# Side-chain replacements in a minibinder against a DUF111 family protein

The target is a DUF111 family protein from Bacillota, possibly a single domain of it.

Target sequence: MLIQTPTTKKQDRIYKLETNIDDCSGEALGYTMERLFEAGARDVFYHSIYMKKNRPAYQLNVICDETNVEKLEQIIFEETTTIGIRKIKMERSILNRSIQEVKLEYGTVKVKQCELPNGSRYYPEYESVAELSRKYQIPYQQMYQKVLIDCKEMLERNPSR

Starting binder: GRRDYPVTINGLDAEFGDLPNGSPMVKVKVPDDSSWTAYANVFKDELYVNLKNMDDDDGDDFFTYVAPFDPASSDAEMLRVVEAAIAAWRAQ

The predicted pose of the binder on its target:
Amino acid sequence: MLIQTPTTKKQDRIYKLETNIDDCSGEALGYTMERLFEAGARDVFYHSIYMKKNRPAYQLNVICDETNVEKLEQIIFEETTTIGIRKIKMERSILNRSIQEVKLEYGTVKVKQCELPNGSRYYPEYESVAELSRKYQIPYQQMYQKVLIDCKEMLERNPSR
Amino acid sequence: GRRDYPVTINGLDAEFGDLPNGSPMVKVKVPDDSSWTAYANVFKDELYVNLKNMDDDDGDDFFTYVAPFDPASSDAEMLRVVEAAIAAWRAQ
């Protein structure tokens, strides 16, 4: 899927914002991470580090596009004690992918189709599978496998764009 | 205070609130694409609408829409911009 901003800003610029935090509990950091996600972060995570004097700390990491950088930095400065954020421009490789809508005999399912040099991979949409799981009272994992097999068979027999 | 009520307005399943700095925000389940959620928030006289596929663990299914927005605008005006963002996303 092509990800783009409706303005004229470049859509291929991904950044990682990172900062070390040594005076925050994991719970308080979790609250900050949820706020960053809501404010436009593509991904937010942290990991443990040890700072000078063997102080345990966290490195907070935020993945975002350029459009959201300034806003996310402001939230980090306001919600943590940090005085500095490292900003890293990133390149990424992602597979070409499309969303397919497949009519199966027991319902319609949306499936993400990802292209590889030697074939395709298929990822049925969670909600499509969950709706069928509830409708037919089949456990989610079993419904997922059935949907995956049937969608792959149908899409490979009748390719579309 | 903050207001964090889930509501349905014009068929949009919306939850209004504020970011920690007091900036107005709304979270909207995207109609007919239930894996997608729109997060809209005000920053420097613009409304940022970030559409996310909640099934995408990698954050690759993502769409950002930015429009001029008066911070004093009503909740209805905010939802109108969210609707425009959803339409723009669907048109790509």

All structures and effects on binding described here are model predictions, untested by experiment.

## Trial 1: L19E + T64F + Y65W

L19E + T64F + Y65W weakens predicted binding relative to the starting design, which remains the current lead. Binder position 19 loses its packing against target A39. The binder's F64 cannot keep threonine's hydrogen bond to target D65, while its W65 rests on target P6 as tyrosine did. No single replacement can be blamed.

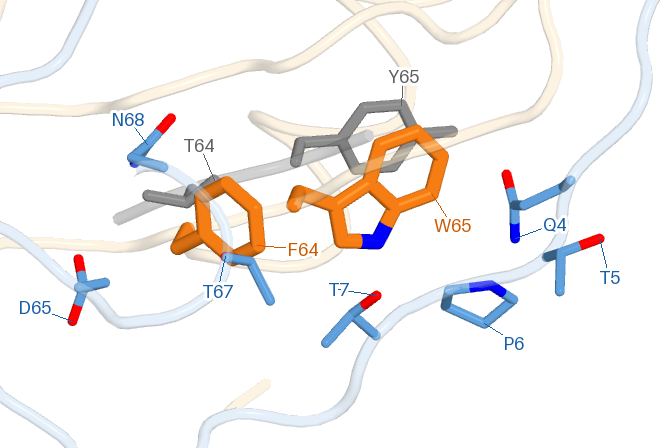
T64F and Y65W near target P6, D65 and T67, with old side chains gray, new ones orange and target residues blue. Only one of the repeated predictions is pictured each time, with dashes for its possible hydrogen bonds; a bond that most other predictions lack is treated as absent in the text.

## Trial 2: S35H + K52L + V66H + Q92L

With S35H + K52L + V66H + Q92L, predicted binding is much weaker and the model finds no reliable complex. In the current lead, binder S35 hydrogen-bonds to target E125, and binder K52 to the backbone of target F37 and A41. Leucine's side chain cannot donate such bonds, which may contribute.

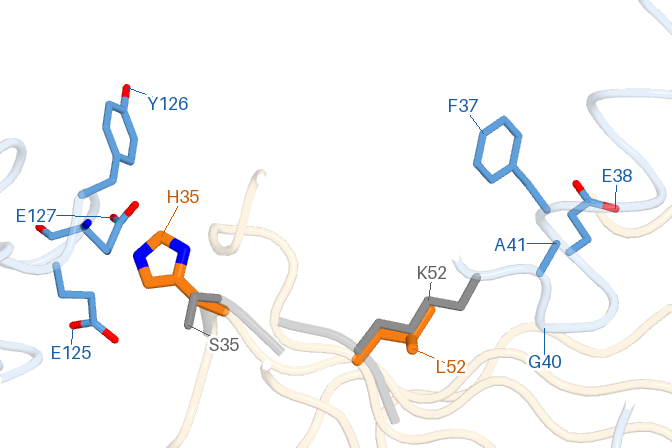
K52L and S35H with target F37, A41 and E125.

## Trial 3: F43N + K52I + F63N + Y65M

Predicted binding also falls sharply with F43N + K52I + F63N + Y65M, and the binder's placement becomes uncertain. The binder again gives up its donor at 52, along with aromatic rings that lay against target E70 and K71 (from position 43) and P6 (from 65).

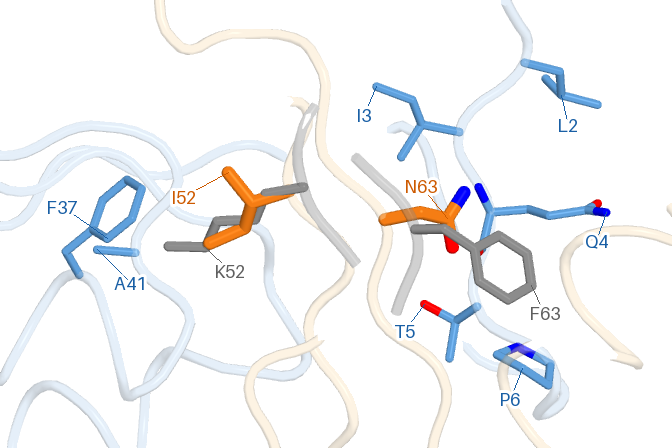
K52I and F63N laid onto the earlier design's pose, near target P6, F37 and A41.

## Trial 4: N50Q

N50Q alone makes predicted binding weaker. Both amides pack against target G40, but only asparagine hydrogen-bonds to target N68, and binder T64 also loses contact with target T67. The extra methylene probably pushes the amide out of register.

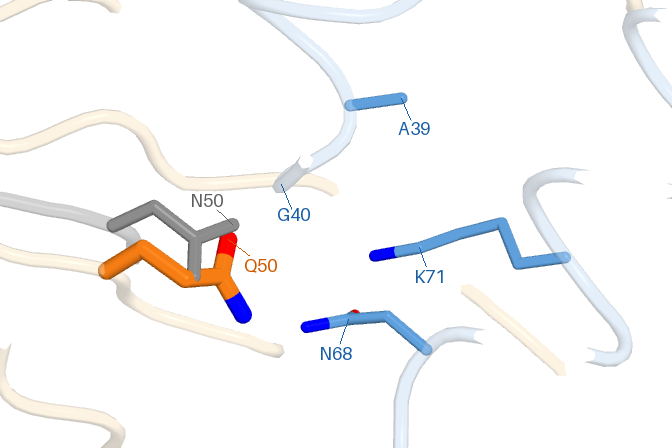
N50Q beside target G40 and N68.

## Trial 5: D32Q + N41G + F43R + Y48I

D32Q + N41G + F43R + Y48I gives far weaker predicted binding, with no dependable pose. In the current lead, binder N41, F43 and Y48 all meet target K71. Stripping this cover and bringing an arginine near the lysine could plausibly disrupt the patch.

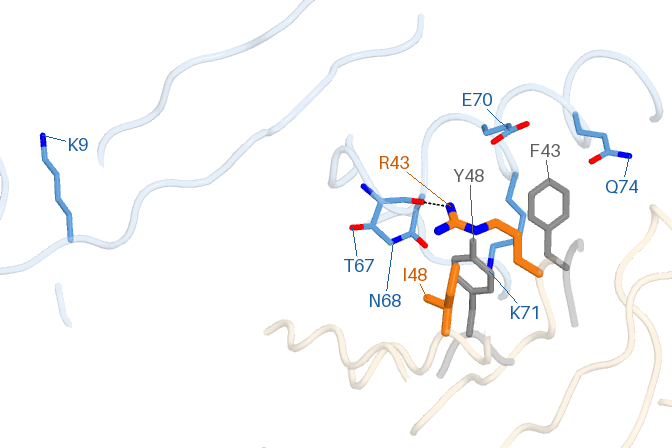
Y48I and F43R with target T67, E70 and K71.

## Trial 6: N50F + K52V + F62Y + T64E

A large drop in predicted binding follows N50F + K52V + F62Y + T64E. Binder F50 packs against target N68 without asparagine's hydrogen bond, and binder V52 loses lysine's bonds to the target backbone. Binder E64 puts a negative charge beside target D65. A new hydrogen bond from binder Y62 to the backbone of target G40 apparently cannot compensate.

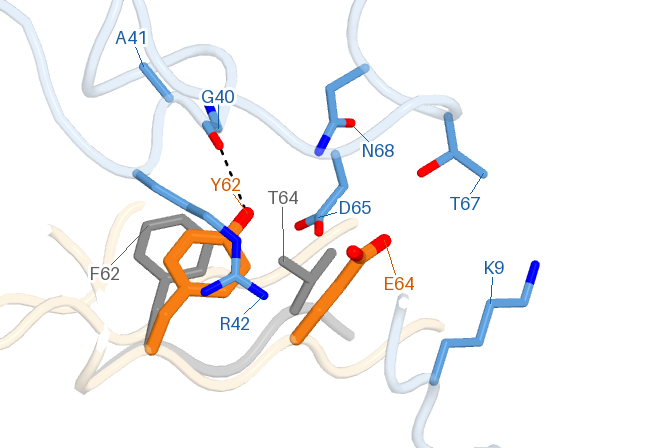
T64E and F62Y near target G40, R42 and D65.

## Trial 7: F43W

F43W leaves predicted binding about the same and is not retained. The larger ring stays on target K71 while trading contact with E70 for Q74, suggesting that this helix surface accepts either aromatic.

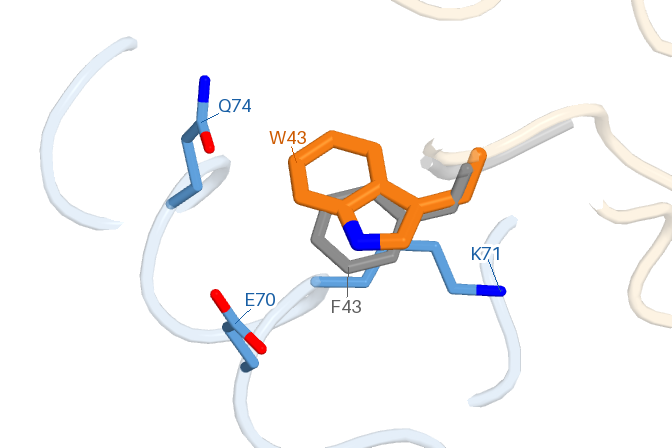
F43W against target E70, K71 and Q74.

## Trial 8: D60M

Predicted binding is essentially unchanged by D60M, so the current lead stands. This binder loop residue exchanges a salt bridge to target R92 for packing on R92 and I94, and keeps its backbone hydrogen bond to target R97. The charge appears dispensable.

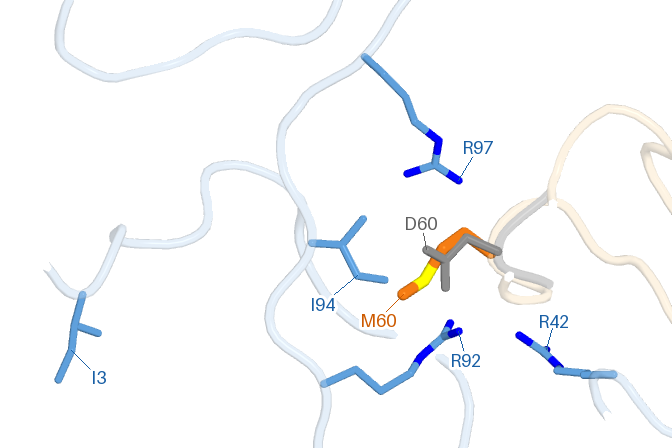
D60M with target R92, I94 and R97.

## Trial 9: D60W

D60W likewise makes no appreciable difference to predicted binding and is set aside. Tryptophan meets target R92, I94 and R97 as methionine did, so extra bulk seems tolerated but unrewarded.

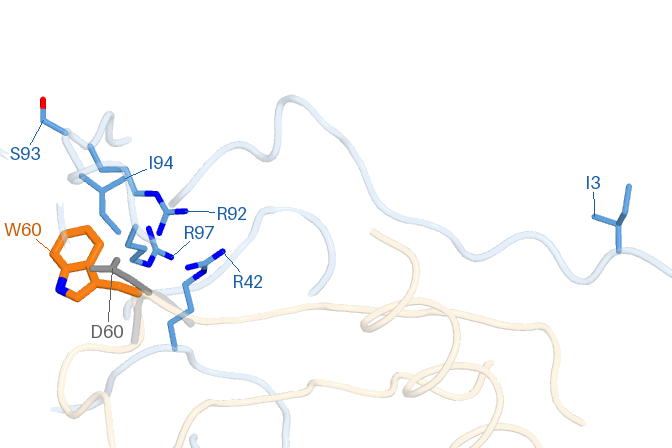
D60W beside target R92, I94 and R97.

## Trial 10: P20D + D60Y + D61Y + F62K

For P20D + D60Y + D61Y + F62K, predicted binding is much weaker and no clear docking emerges. Binder D61 had formed salt bridges with target R97 and K112, which tyrosine cannot do. Position 62 gains a positive charge where it lay on target R42, and position 20 a negative one near target E79. Any of these could matter.

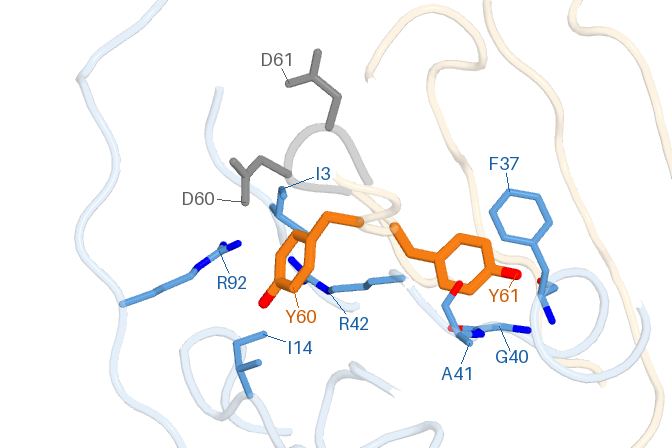
D60Y and D61Y laid onto the earlier design's pose, near target R42 and R92.

## Trial 11: K52R

K52R strengthens predicted binding and becomes the current lead. Lysine hydrogen-bonded to the backbone of target F37 and A41; arginine bonds to that of A41 and R42 while still packing on F37. Its long reach and broad guanidinium donor probably fit this stretch of backbone better.

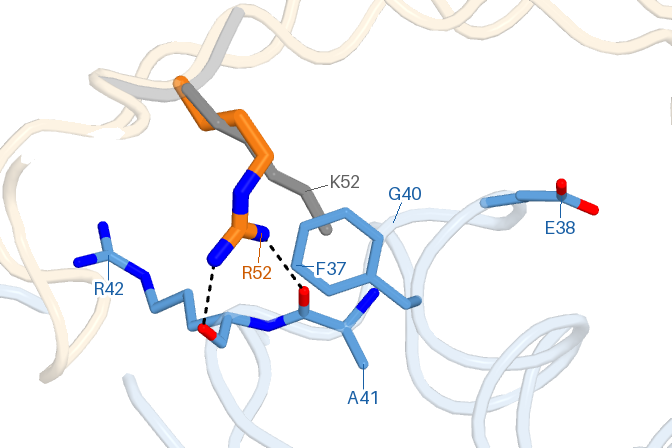
K52R with target F37, A41 and R42.

## Trial 12: Y48I + M54I + F62D

Against the new lead, Y48I + M54I + F62D yields weaker predicted binding. Binder I48 no longer reaches target K71, and binder I54 leaves target F37. Binder D62 touches target R42 without forming a salt bridge and loses the ring's packing on G40 and A41. Reduced coverage is a likely cause, though binder R52 also loses its bond to target R42.

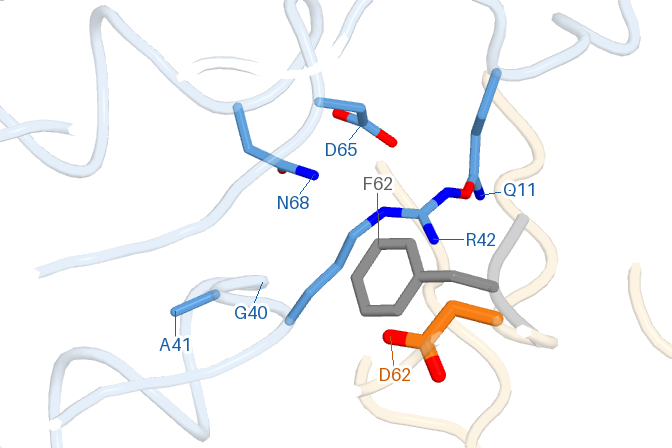
F62D near target G40, A41 and R42.

## Trial 13: D32Y + D33N + Y39F + F43L

D32Y + D33N + Y39F + F43L greatly weakens predicted binding, leaving the complex poorly defined. The binder loses the charge that paired D33 with target K110, the hydroxyl of Y39 near target F37 and E38, and the ring at 43 that covered target K71. Their effects cannot be separated.

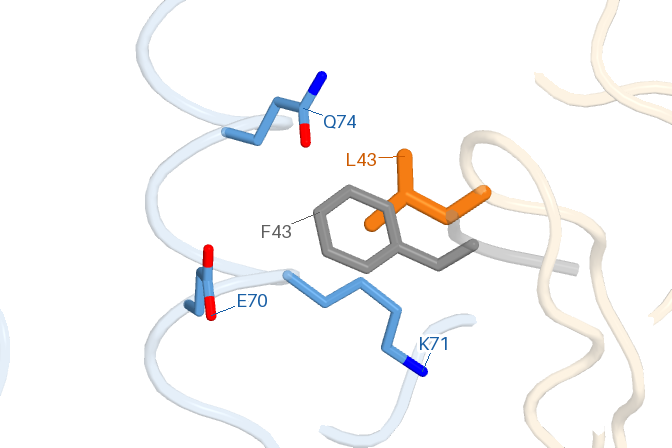
F43L with target E70, K71 and Q74.

## Trial 14: D33E + Y39F + F43L + T64I

Predicted binding is again far weaker with D33E + Y39F + F43L + T64I, and the pose is unreliable. The binder keeps an acid at 33, but isoleucine cannot reproduce T64's hydrogen bonds to target D65 and N68. The recurrence of Y39F + F43L casts suspicion on that pair without isolating it.

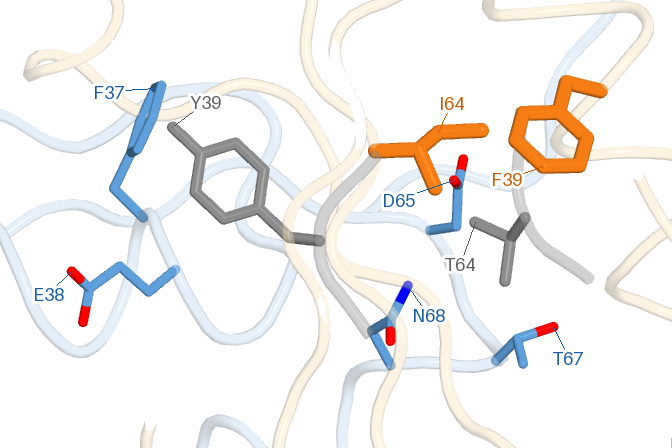
T64I and Y39F laid onto the earlier design's pose, near target F37, E38, D65 and N68.

## Trial 15: D57Q

D57Q has little effect on predicted binding and is not kept. Either side chain only grazes target D43, consistent with a loop position at the margin of the interface.

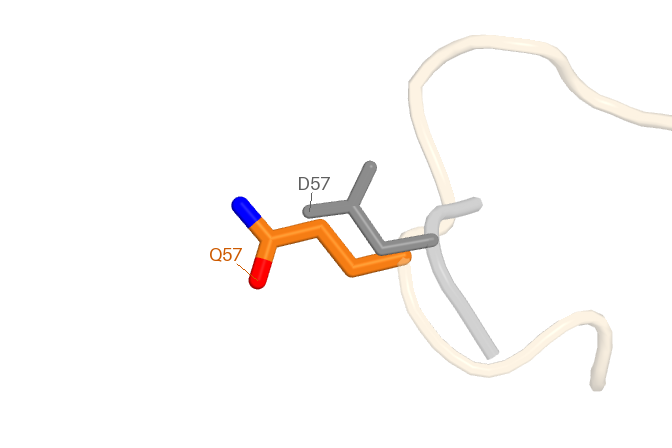
D57Q, with no target residue close enough to be drawn.

## Trial 16: G17K + L19E + D32G + D58F

Predicted binding is stronger with G17K + L19E + D32G + D58F, and all are carried forward. Binder K17 forms a salt bridge with target E38, where glycine had no stable contact, and binder E19 trades packing on target A39 for a salt bridge with R35. Binder G32 makes a backbone hydrogen bond to target K110, while D58F removes an acid near target D43.

Better charge matching may explain the gain, but credit belongs to the group. L19E formed no such bridge in trial 1, so its value may depend on its neighbors.

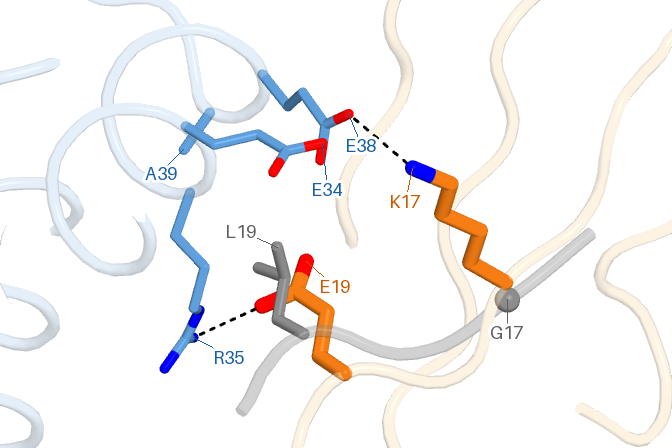
L19E and G17K with target R35, E38 and A39.

## Trial 17: N41K + R52H + A67V

N41K + R52H + A67V results in weaker predicted binding than the current lead. Binder K41 brings a positive charge close to target R35. Binder H52 still packs on target F37 but lacks arginine's bonds to the backbone of A41 and R42. Both changes are plausible liabilities, while binder V67 makes no lasting target contact.

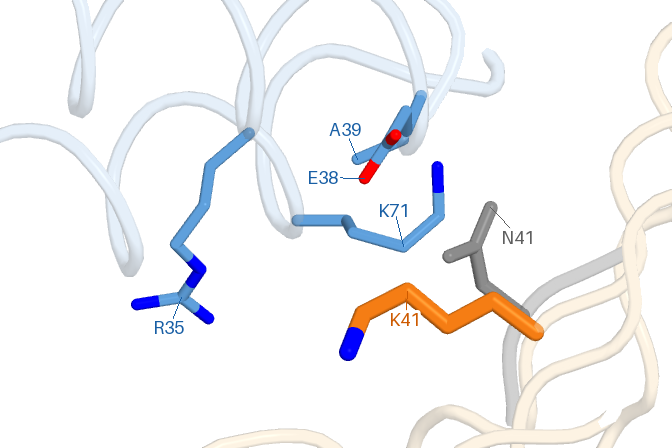
N41K near target R35, A39 and K71.

## Trial 18: D33E + N41Y + D60A

D33E + N41Y + D60A gives stronger predicted binding and becomes the current lead. Binder Y41 extends asparagine's packing on target A39 to K71 and hydrogen-bonds to N68. Binder E33 preserves the salt bridge with target K110. Binder A60 gives up the bridge to target R92 but keeps its contacts with I94 and R97. Elsewhere, binder E19 gains a salt bridge with target K71. Tyrosine's added contacts are an attractive explanation, although N41Y is never tested alone.

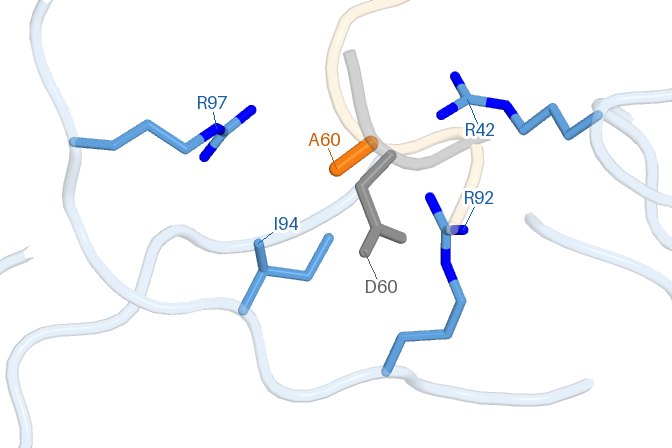
D60A with target R92, I94 and R97.

## What the predictions favor

The best design overall comes from trial 18 and carries G17K + L19E + D32G + D33E + N41Y + K52R + D58F + D60A. Its predicted binding is far stronger than that of the starting design, and its interface is modelled with confidence.

Final binder: GRRDYPVTINGLDAEFKDEPNGSPMVKVKVPGESSWTAYAYVFKDELYVNLRNMDDDFGADFFTYVAPFDPASSDAEMLRVVEAAIAAWRAQ

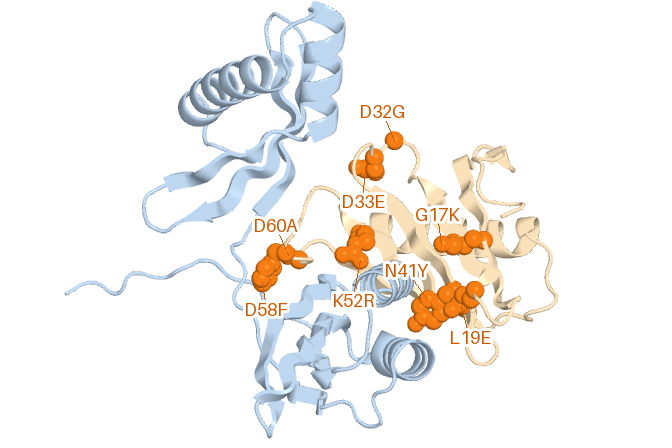
The whole final complex, with the target pale blue, the binder pale orange and side chains that differ from the start as orange spheres.

The predictions favor binder strands that cover the target's F37–R42 and T67–K71 stretches with aromatic rings and well-placed hydrogen bonds. The clearest evidence, from single replacements, supports arginine over lysine at binder 52, facing the target backbone, and asparagine over glutamine at 50, facing target N68. Combined trials suggest keeping aromatics at binder 39, 41, 43, 48 and 62, methionine at 54 and threonine at 64.

Around this center, the favored design matches charges: lysine at binder 17 for target E38, and acids at binder 19 for target R35 and K71, at 33 for K110, and at 61 for R97 and K112. Binder 60, which holds target R97 through its backbone, accepts varied side chains, and 57 appears to matter little.

The changes to avoid, each seen only in combinations with weaker predicted binding, are aliphatic residues or histidine at binder 52, loss of the ring at 43 or 48, and like charges, such as lysine at binder 41 near target R35 or glutamate at binder 64 beside target D65.